Substitutions in a minibinder against a winged helix-turn-helix transcriptional regulator

Target, a winged helix-turn-helix transcriptional regulator from a Lentisphaerota bacterium: MNKTTTTELEHTWQQVMRLADSFNKCGKSDLPSRIPLSQLRVVGVIYERHPHGVMLKEIASELNLTPGAISQTVDILVREKLVERTTSPADRRAILLRPTAMGLELKEQHIAEINNMMSKITQNIPAEDFAVFSKVLDTLQAEITELQRTKQMMDQ

Starting binder, 67 residues: MRTFREIFRSDSDDSNDFARDTLIAMYLASGGSEEADALIDLFEESDGDEEVNAVVVLSAILYARSR

Co-folded model of the target and the binder:
């Protein structure tokens, strides 16, 4: 027996589409960003290695890229004072990249801004409703995964 | 002086690319994860598809509540 009627599913689908539209209208950019978002991984390596610092070649190696592929991103980060170049205490010929104090503060501010907005969006949703929503998502994921396995086996 | 949001956004005035700002915050808070990397790849490949943006934002909401 299906516990959910076709009309309820149509209504729920329309709710999801309206939500998607609302998110899309909250913030669209018509122009490409200055740095591809995939290069955020460069920031991640540098900031995770704080306070020790990291050489450009080590970042490139960890991301399986050449130093040339990320050098422009690093230059922008240094120019914007999110990253600084320093000399290694252990080897004066080694240049280390580290977060600046300002960069660390701006990181925390950005995280806090987004967390505050998410808290506001969810503030009137009881924890029990989130638990039910989480169970629905788990069930959908399991059913989709099973469909994909069945389709993949049939197509082989 | 520019912020993380401004570095990863265009130079046009404003935008309110909520999905992009949210991904930046998640990535910085987590220090990078396979899940965050996958969402970044999905967002970049989608080129502004609103259903993908909704998935990104919903993921961020669940991430924020789980912390």
């Amino acid at each position: 027996m299906n516990k959910t009627t076709t009309t309820e599913l149509e209504h729920t689908w329309q709710q999801v589409m309206r939500l998607a539209d609302s998110f899309n209208k909250c913030g669209k950019s018509d122009l490409p960003s200055r740095i591809p978002l995939s290069q955020l991984r460069v920031v991640g390596v540098i900031y995770e290695r704080h306070p020790h610092g990291v050489m450009l070649k080590e970042i490139a190696s960890e991301l399986n890229l050449t130093p040339g592929a990320i050098s422009q991103t690093v230059d922008i980060l240094v120019r914007e004072k999110l990253v600084e170049r320093t000399t290694s205490p252990a080897d004066r010929r080694a240049i280390l990249l580290r977060p600046t104090a300002m960069g660390l503060e701006l990181k925390e501010q950005h995280i806090a801004e987004i967390n505050n907005m998410m808290s506001k969006i969810t503030q009137n949703i009881p924890a029990e409703d989130f638990a039910v929503f989480s169970k629905v998502l788990d069930t959908l994921q399991a059913e989709i995964t099973e469909l994909q396995r069945t389709k993949q086996m049939m197509d082989q | 002086m520019r912020t993380f949001r401004e570095i990863f956004r265009s130079d046009s005035d404003d935008s309110n690319d909520f999905a992009r700002d949210t991904l930046i915050a998640m990535y910085l808070a987590s220090g990078g994860s396979e899940e965050a990397d996958a969402l970044i790849d999905l967002f970049e490949e989608s080129d502004g598809d609103e259903e993908v943006n909704a998935v990104v934002v919903l993921s961020a909401i669940l991430y924020a509540r789980s912390r």

The target site combined hydrophobic residues, including Phe23, Leu37, Leu40, Ile111, Ile114 and Met118, with polar ones such as Asn24, Arg41 and His110. The binder met it with an N-terminal loop and three helices. All structures and binding effects were computed rather than measured, and may be mistaken. Each variant was made from, and compared with, the best design at that point, termed the parent sequence.

Should Glu51Leu be adopted, the target was predicted to be held about equally tightly. In binder helix 3, glutamate grazed target Met17 and leucine grazed target Val16, so the added hydrophobic surface probably found little to cover. The substitution was set aside.

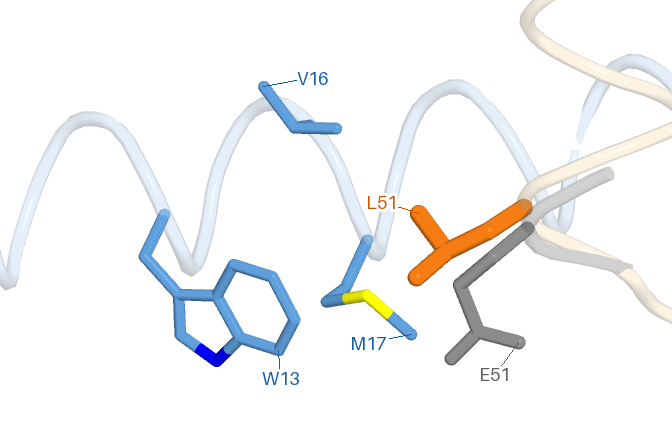
Glu51Leu, with the old side chain in gray, the new one in orange, and target Trp13, Val16 and Met17 in blue. In every panel, a dashed line is a polar contact in that particular model; a bond that most other predictions lack is treated as absent in the text.

Arg2Lys left the binder's predicted potency about the same and was not kept. The loop arginine lay against target Arg34, a like charge, whereas lysine contacted target Glu80. Binder Arg9 also gained hydrogen bonds to the target, but these seemingly favorable changes brought no clear benefit.

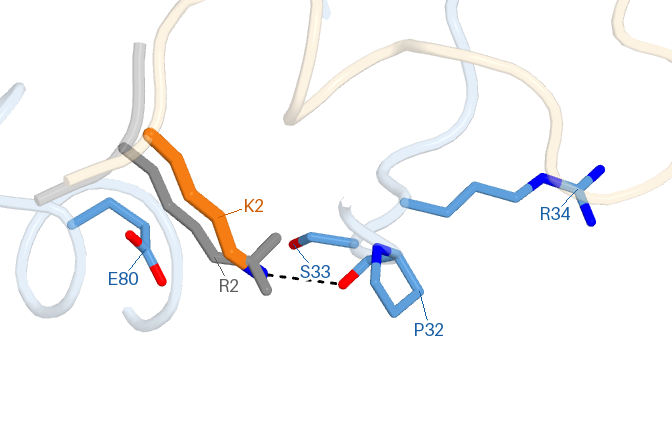
Arg2Lys beside target Pro32, Ser33, Arg34 and Glu80.

Variant Glu50Pro was annotated as affinity-enhancing in the prediction and became the parent sequence. The glutamate in helix 3 had touched target Asn24 while lying near the negatively charged target Asp21. Proline only brushed target Ala20 and Asn24. Relief of charge repulsion was a plausible cause, although proline's rigid backbone may also have helped.

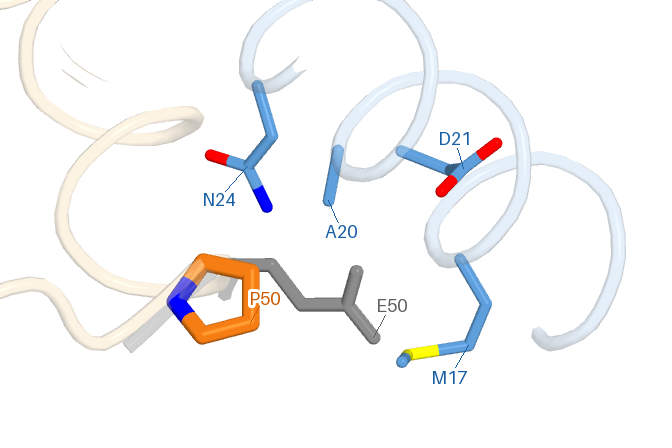
Glu50Pro beside target Met17, Ala20, Asp21 and Asn24.

With Thr22Ser/Asp37Gln, the target was expected to be held more tightly, and both substitutions were carried forward. In helix 1, serine kept only a trace of threonine's contact with target Ile114 and Met118. In helix 2, glutamine gave up aspartate's salt bridge and hydrogen bond to target Arg41. Binder Arg5 and Arg20 gained contacts with target His110 and Leu37, respectively. The local losses did not explain the improvement, and neither substitution was tested alone.

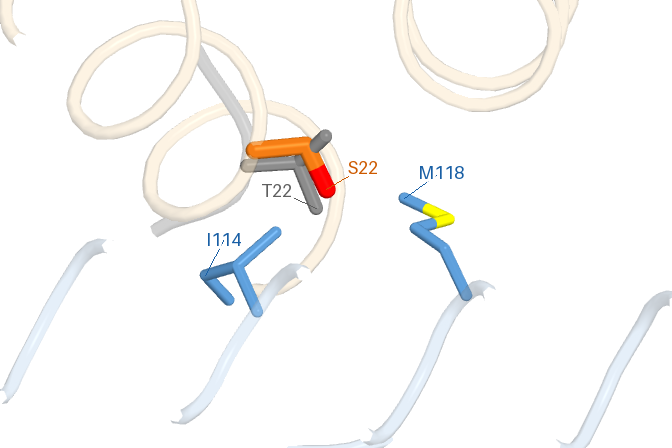
Thr22Ser beside target Ile114 and Met118.

Ala64Val rendered the modelled binder neither clearly more nor less potent, and the parent sequence stood. Alanine in helix 3 rested against target Met118. Valine also reached target Asn115, an extension apparently too small to matter.

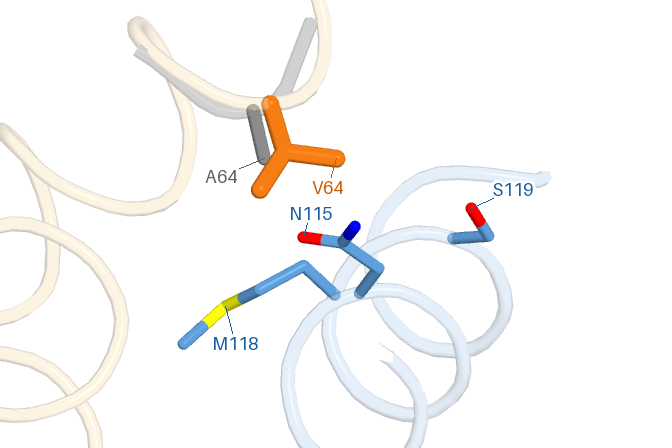
Ala64Val beside target Asn115, Met118 and Ser119.

Variant Leu28Tyr was predicted to be strongly affinity-lowering and was discarded. Leucine in helix 1 had nestled against target Lys107 and Ile111. The variant could not be placed reliably on the target, so its contacts were unknown, though a bulkier ring with a polar hydroxyl may have fitted poorly.

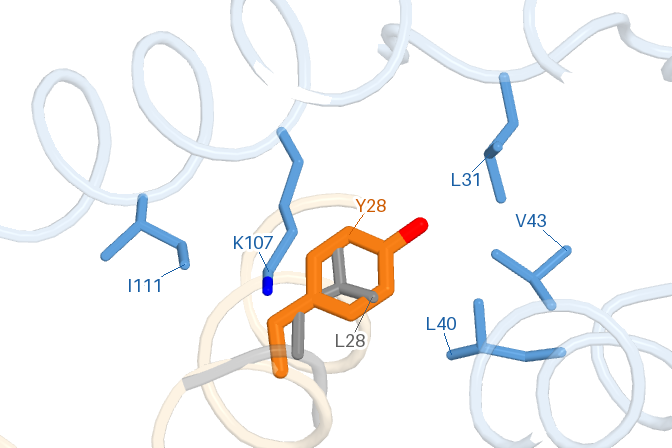
Leu28Tyr with target Leu31, Leu40, Val43, Lys107 and Ile111.

Should Ala64Phe be adopted, a tighter hold on the target was predicted, and it entered the parent sequence. Where alanine had reached only target Met118, the ring spanned target Ile111, Ile114, Asn115 and Met118. Covering this largely hydrophobic patch, whose isoleucines valine had missed, probably outweighed the loss of the salt bridge from binder Asp41 to target Arg41.

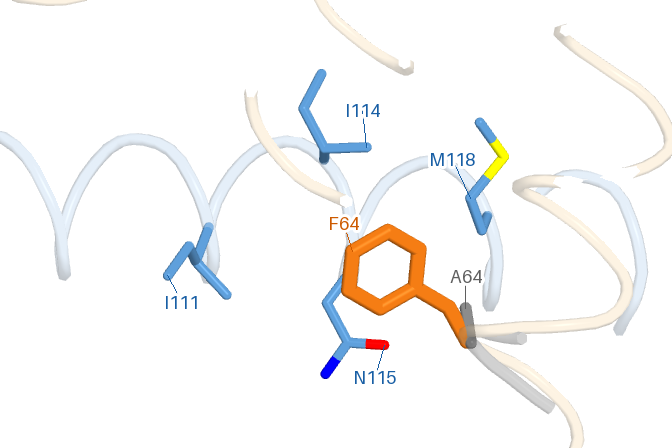
Ala64Phe beside target Ile111, Ile114, Asn115 and Met118.

Asp11Glu/Arg65Phe rendered the binder less potent in the prediction and was rejected. The loop aspartate had touched target Pro32 and hydrogen-bonded to the backbone of target Ser33, whereas glutamate found no lasting partner. In helix 3, phenylalanine lay against target Thr122 and Phe130 but lacked arginine's hydrogen bond to the Thr122 backbone. Either lost bond could have contributed.

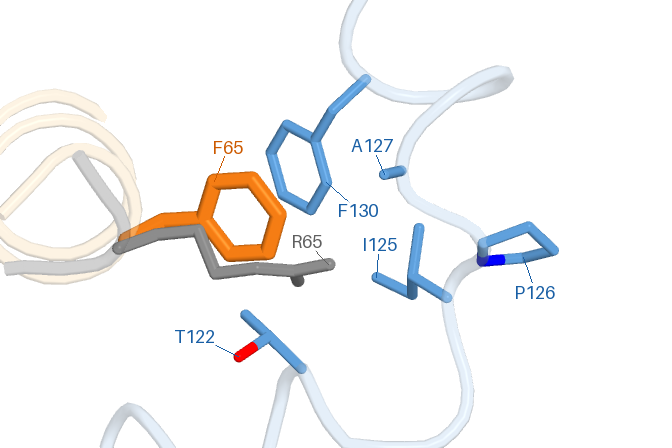
Arg65Phe beside target Thr122, Ile125, Pro126, Ala127 and Phe130.

Variant Ile7Gln/Tyr27Ile was computed to be affinity-lowering and was not retained. The loop isoleucine had paired its backbone with target Arg34 and Ile35 and rested against target Ile35, Glu80 and Leu82. Glutamine maintained none of this, suggesting that a nonpolar side chain helped seat the loop. In helix 1, Ile27 kept tyrosine's contact with target Leu40 but not with Arg41, a second possible cost.

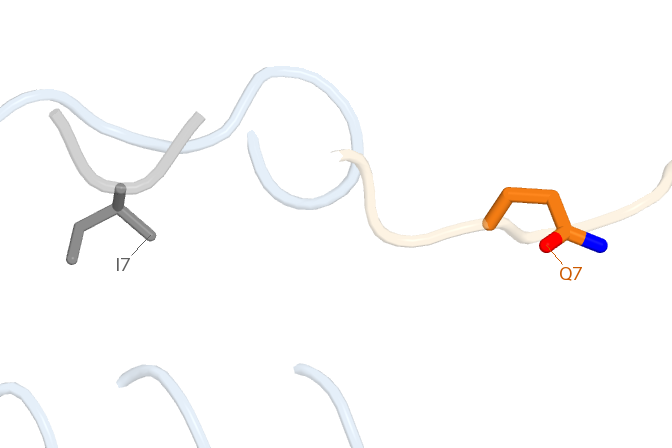
Ile7Gln, with the old binder overlaid on the new pose and no target residue near enough to draw.

With Ile24Met/Glu51Leu, the target was predicted to be held more tightly, and the pair was adopted. Methionine in helix 1 met the same target residues as isoleucine, namely Leu37, Leu40 and His110, and binder position 51 touched target Met17 before and after. The flexible methionine may have fitted better, since Glu51Leu alone had been neutral. That test used an earlier parent sequence, however, and the unchanged partners left the cause open.

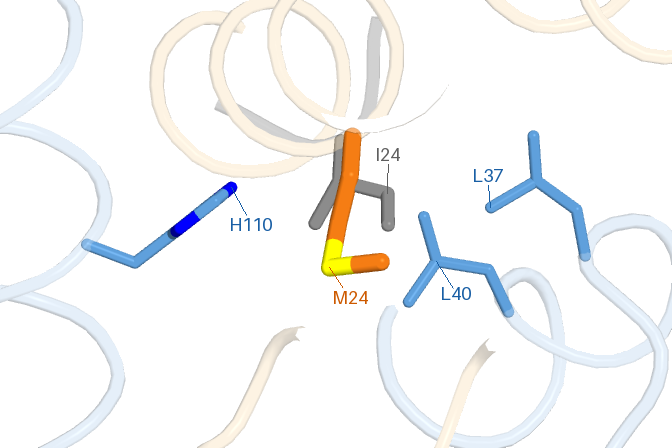
Ile24Met beside target Leu37, Leu40 and His110.

Arg5Ile/Phe18His rendered the modelled binder far less potent and was dropped. Binder Ile5 still touched target His110 but lost arginine's salt bridge to target Glu113. In helix 1, histidine gained hydrogen bonds to the backbone of target Cys26 and Gly27 while losing phenylalanine's contacts with target Met118 and Ile121. The new bonds apparently could not offset the lost hydrophobic burial, the lost charge pair, or both.

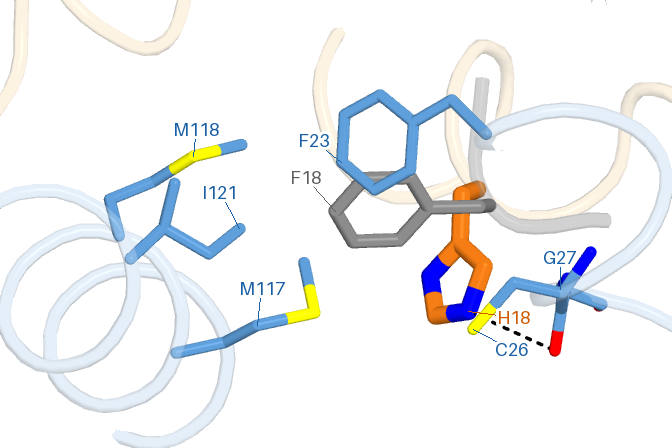
Phe18His beside target Phe23, Cys26, Gly27, Met117, Met118 and Ile121.

Variant Ile7Val/Leu28Tyr was annotated as lowering predicted affinity, and the parent sequence was kept. Valine, like glutamine earlier, lost the loop's hold on target Ile35, Glu80 and Leu82, so hydrophobicity alone seemed insufficient there. Tyrosine added target Leu40 and Val43 to leucine's partners, Lys107 and Ile111. Given its poor showing alone, this wider reach may have reflected crowding.

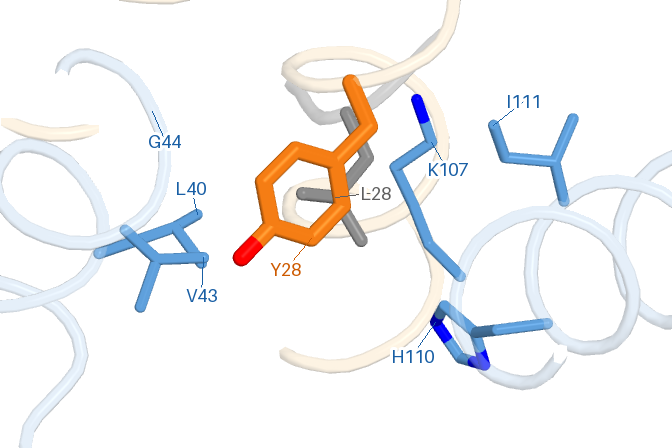
Leu28Tyr beside target Leu40, Val43, Gly44, Lys107, His110 and Ile111.

Should Glu6Tyr/Ala60Trp be adopted, the target was expected to be held far more weakly, so neither was kept. Binder position 6 touched target Leu31 with either side chain. In helix 3, alanine had only skimmed target Met118, whereas tryptophan lay against target Ile114 and Met118, and binder Phe64 lost its contact with Ile114. The two rings may have competed for one patch, although tryptophan was not tested alone.

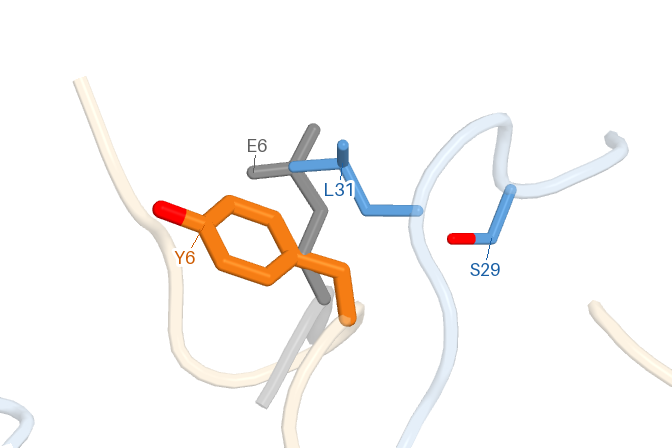
Glu6Tyr beside target Ser29 and Leu31.

Glu6Val left computed binding potency essentially unchanged and was not carried forward. Valine gave up glutamate's contact with target Leu31 and only grazed target Arg34, suggesting that this loop side chain contributed little.

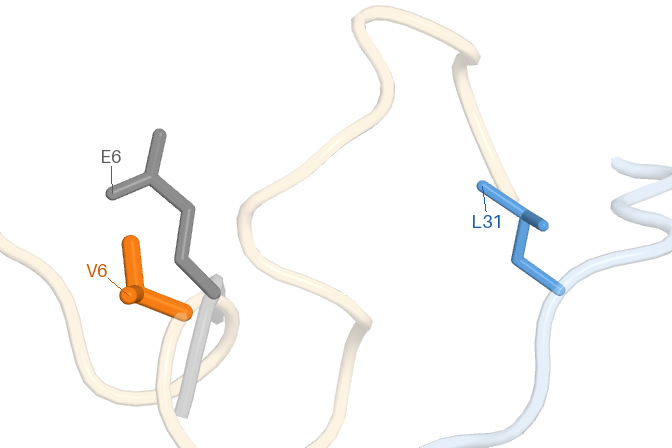
Glu6Val with target Leu31.

Variant Phe8Tyr/Asp17Pro was predicted to be affinity-preserving, leaving the parent sequence in place. The loop tyrosine kept phenylalanine's contacts with target Ile35, Leu40 and Val43 and added Leu37. Proline in helix 1 met target Gly27 and Lys28, as aspartate had. The largely conserved contacts were consistent with the outcome.

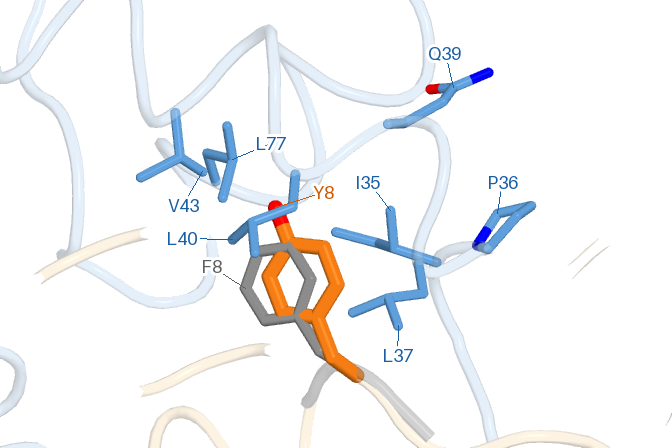
Phe8Tyr among target residues including Ile35, Leu37, Leu40 and Val43.

With Val57Leu/Ile61Leu, the target was expected to be held about as tightly, and the pair was not adopted. In helix 3, position 57 stayed against target Phe23, while position 61 kept target Met118 and exchanged Phe23 for Ile121. This surface appeared to tolerate modest changes in aliphatic shape.

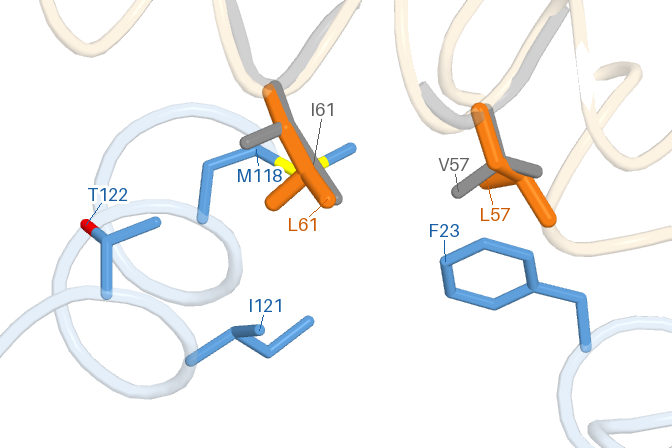
Val57Leu and Ile61Leu beside target Phe23, Met118, Ile121 and Thr122.

Ala25Val/Leu51Met rendered the binder far less potent in the prediction and was rejected. Binder position 51 remained against target Met17. In helix 1, valine added target His110 and Ile111 to alanine's contact with Ile114, but binder Asp21 lost its hydrogen bond to His110 and binder Leu28 lost Ile111. The branched side chain may have wedged the helices apart, although its effect was not isolated.

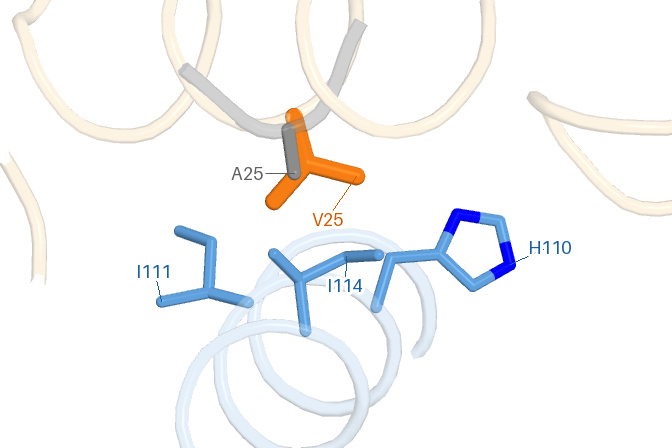
Ala25Val beside target His110, Ile111 and Ile114.

The best design carried Thr22Ser/Ile24Met/Asp37Gln/Glu50Pro/Glu51Leu/Ala64Phe. It was predicted to bind far better than the starting binder, with a confidently modelled interface.

Final sequence: MRTFREIFRSDSDDSNDFARDSLMAMYLASGGSEEAQALIDLFEESDGDPLVNAVVVLSAILYFRSR

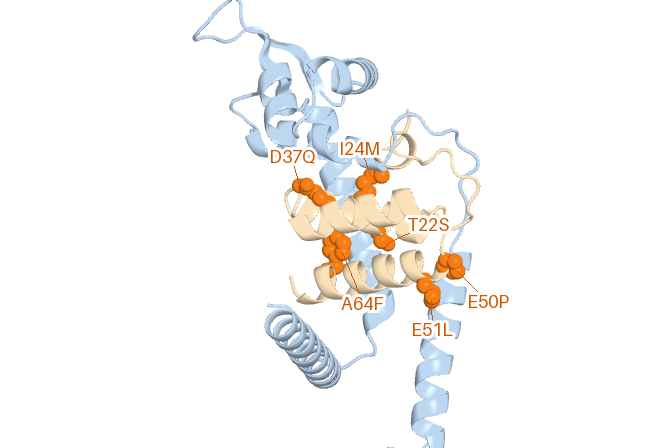
The final complex, with the target in pale blue, the binder in pale orange and the side chains that differ from the start as orange spheres.

Overall, the predictions favored hydrophobic side chains sized to the space available. On the binder, these were an aromatic ring at position 64 over target Ile111, Ile114 and Met118, Phe18 against target Phe23, Met118 and Ile121, and Leu28 against target Lys107 and Ile111. Binder Ile7 appeared to anchor the loop at target Ile35, and Met24 covered target Leu37, Leu40 and His110. Among polar features, the predictions favored keeping binder Arg5, Asp11 and Arg65, and replacing the glutamate at position 50, near target Asp21, with proline.

The predictions disfavored tyrosine at binder position 28, along with variants that enlarged Ala25 or Ala60, replaced Ile7 or made position 18 polar. Binder positions 2, 6, 8, 17, 51, 57 and 61 each tolerated some change. The preferences at positions 28, 50 and 64 came from single substitutions, while the others rested on paired changes and were less certain. Added contacts were not enough to improve predicted binding, particularly where they came at the expense of existing ones.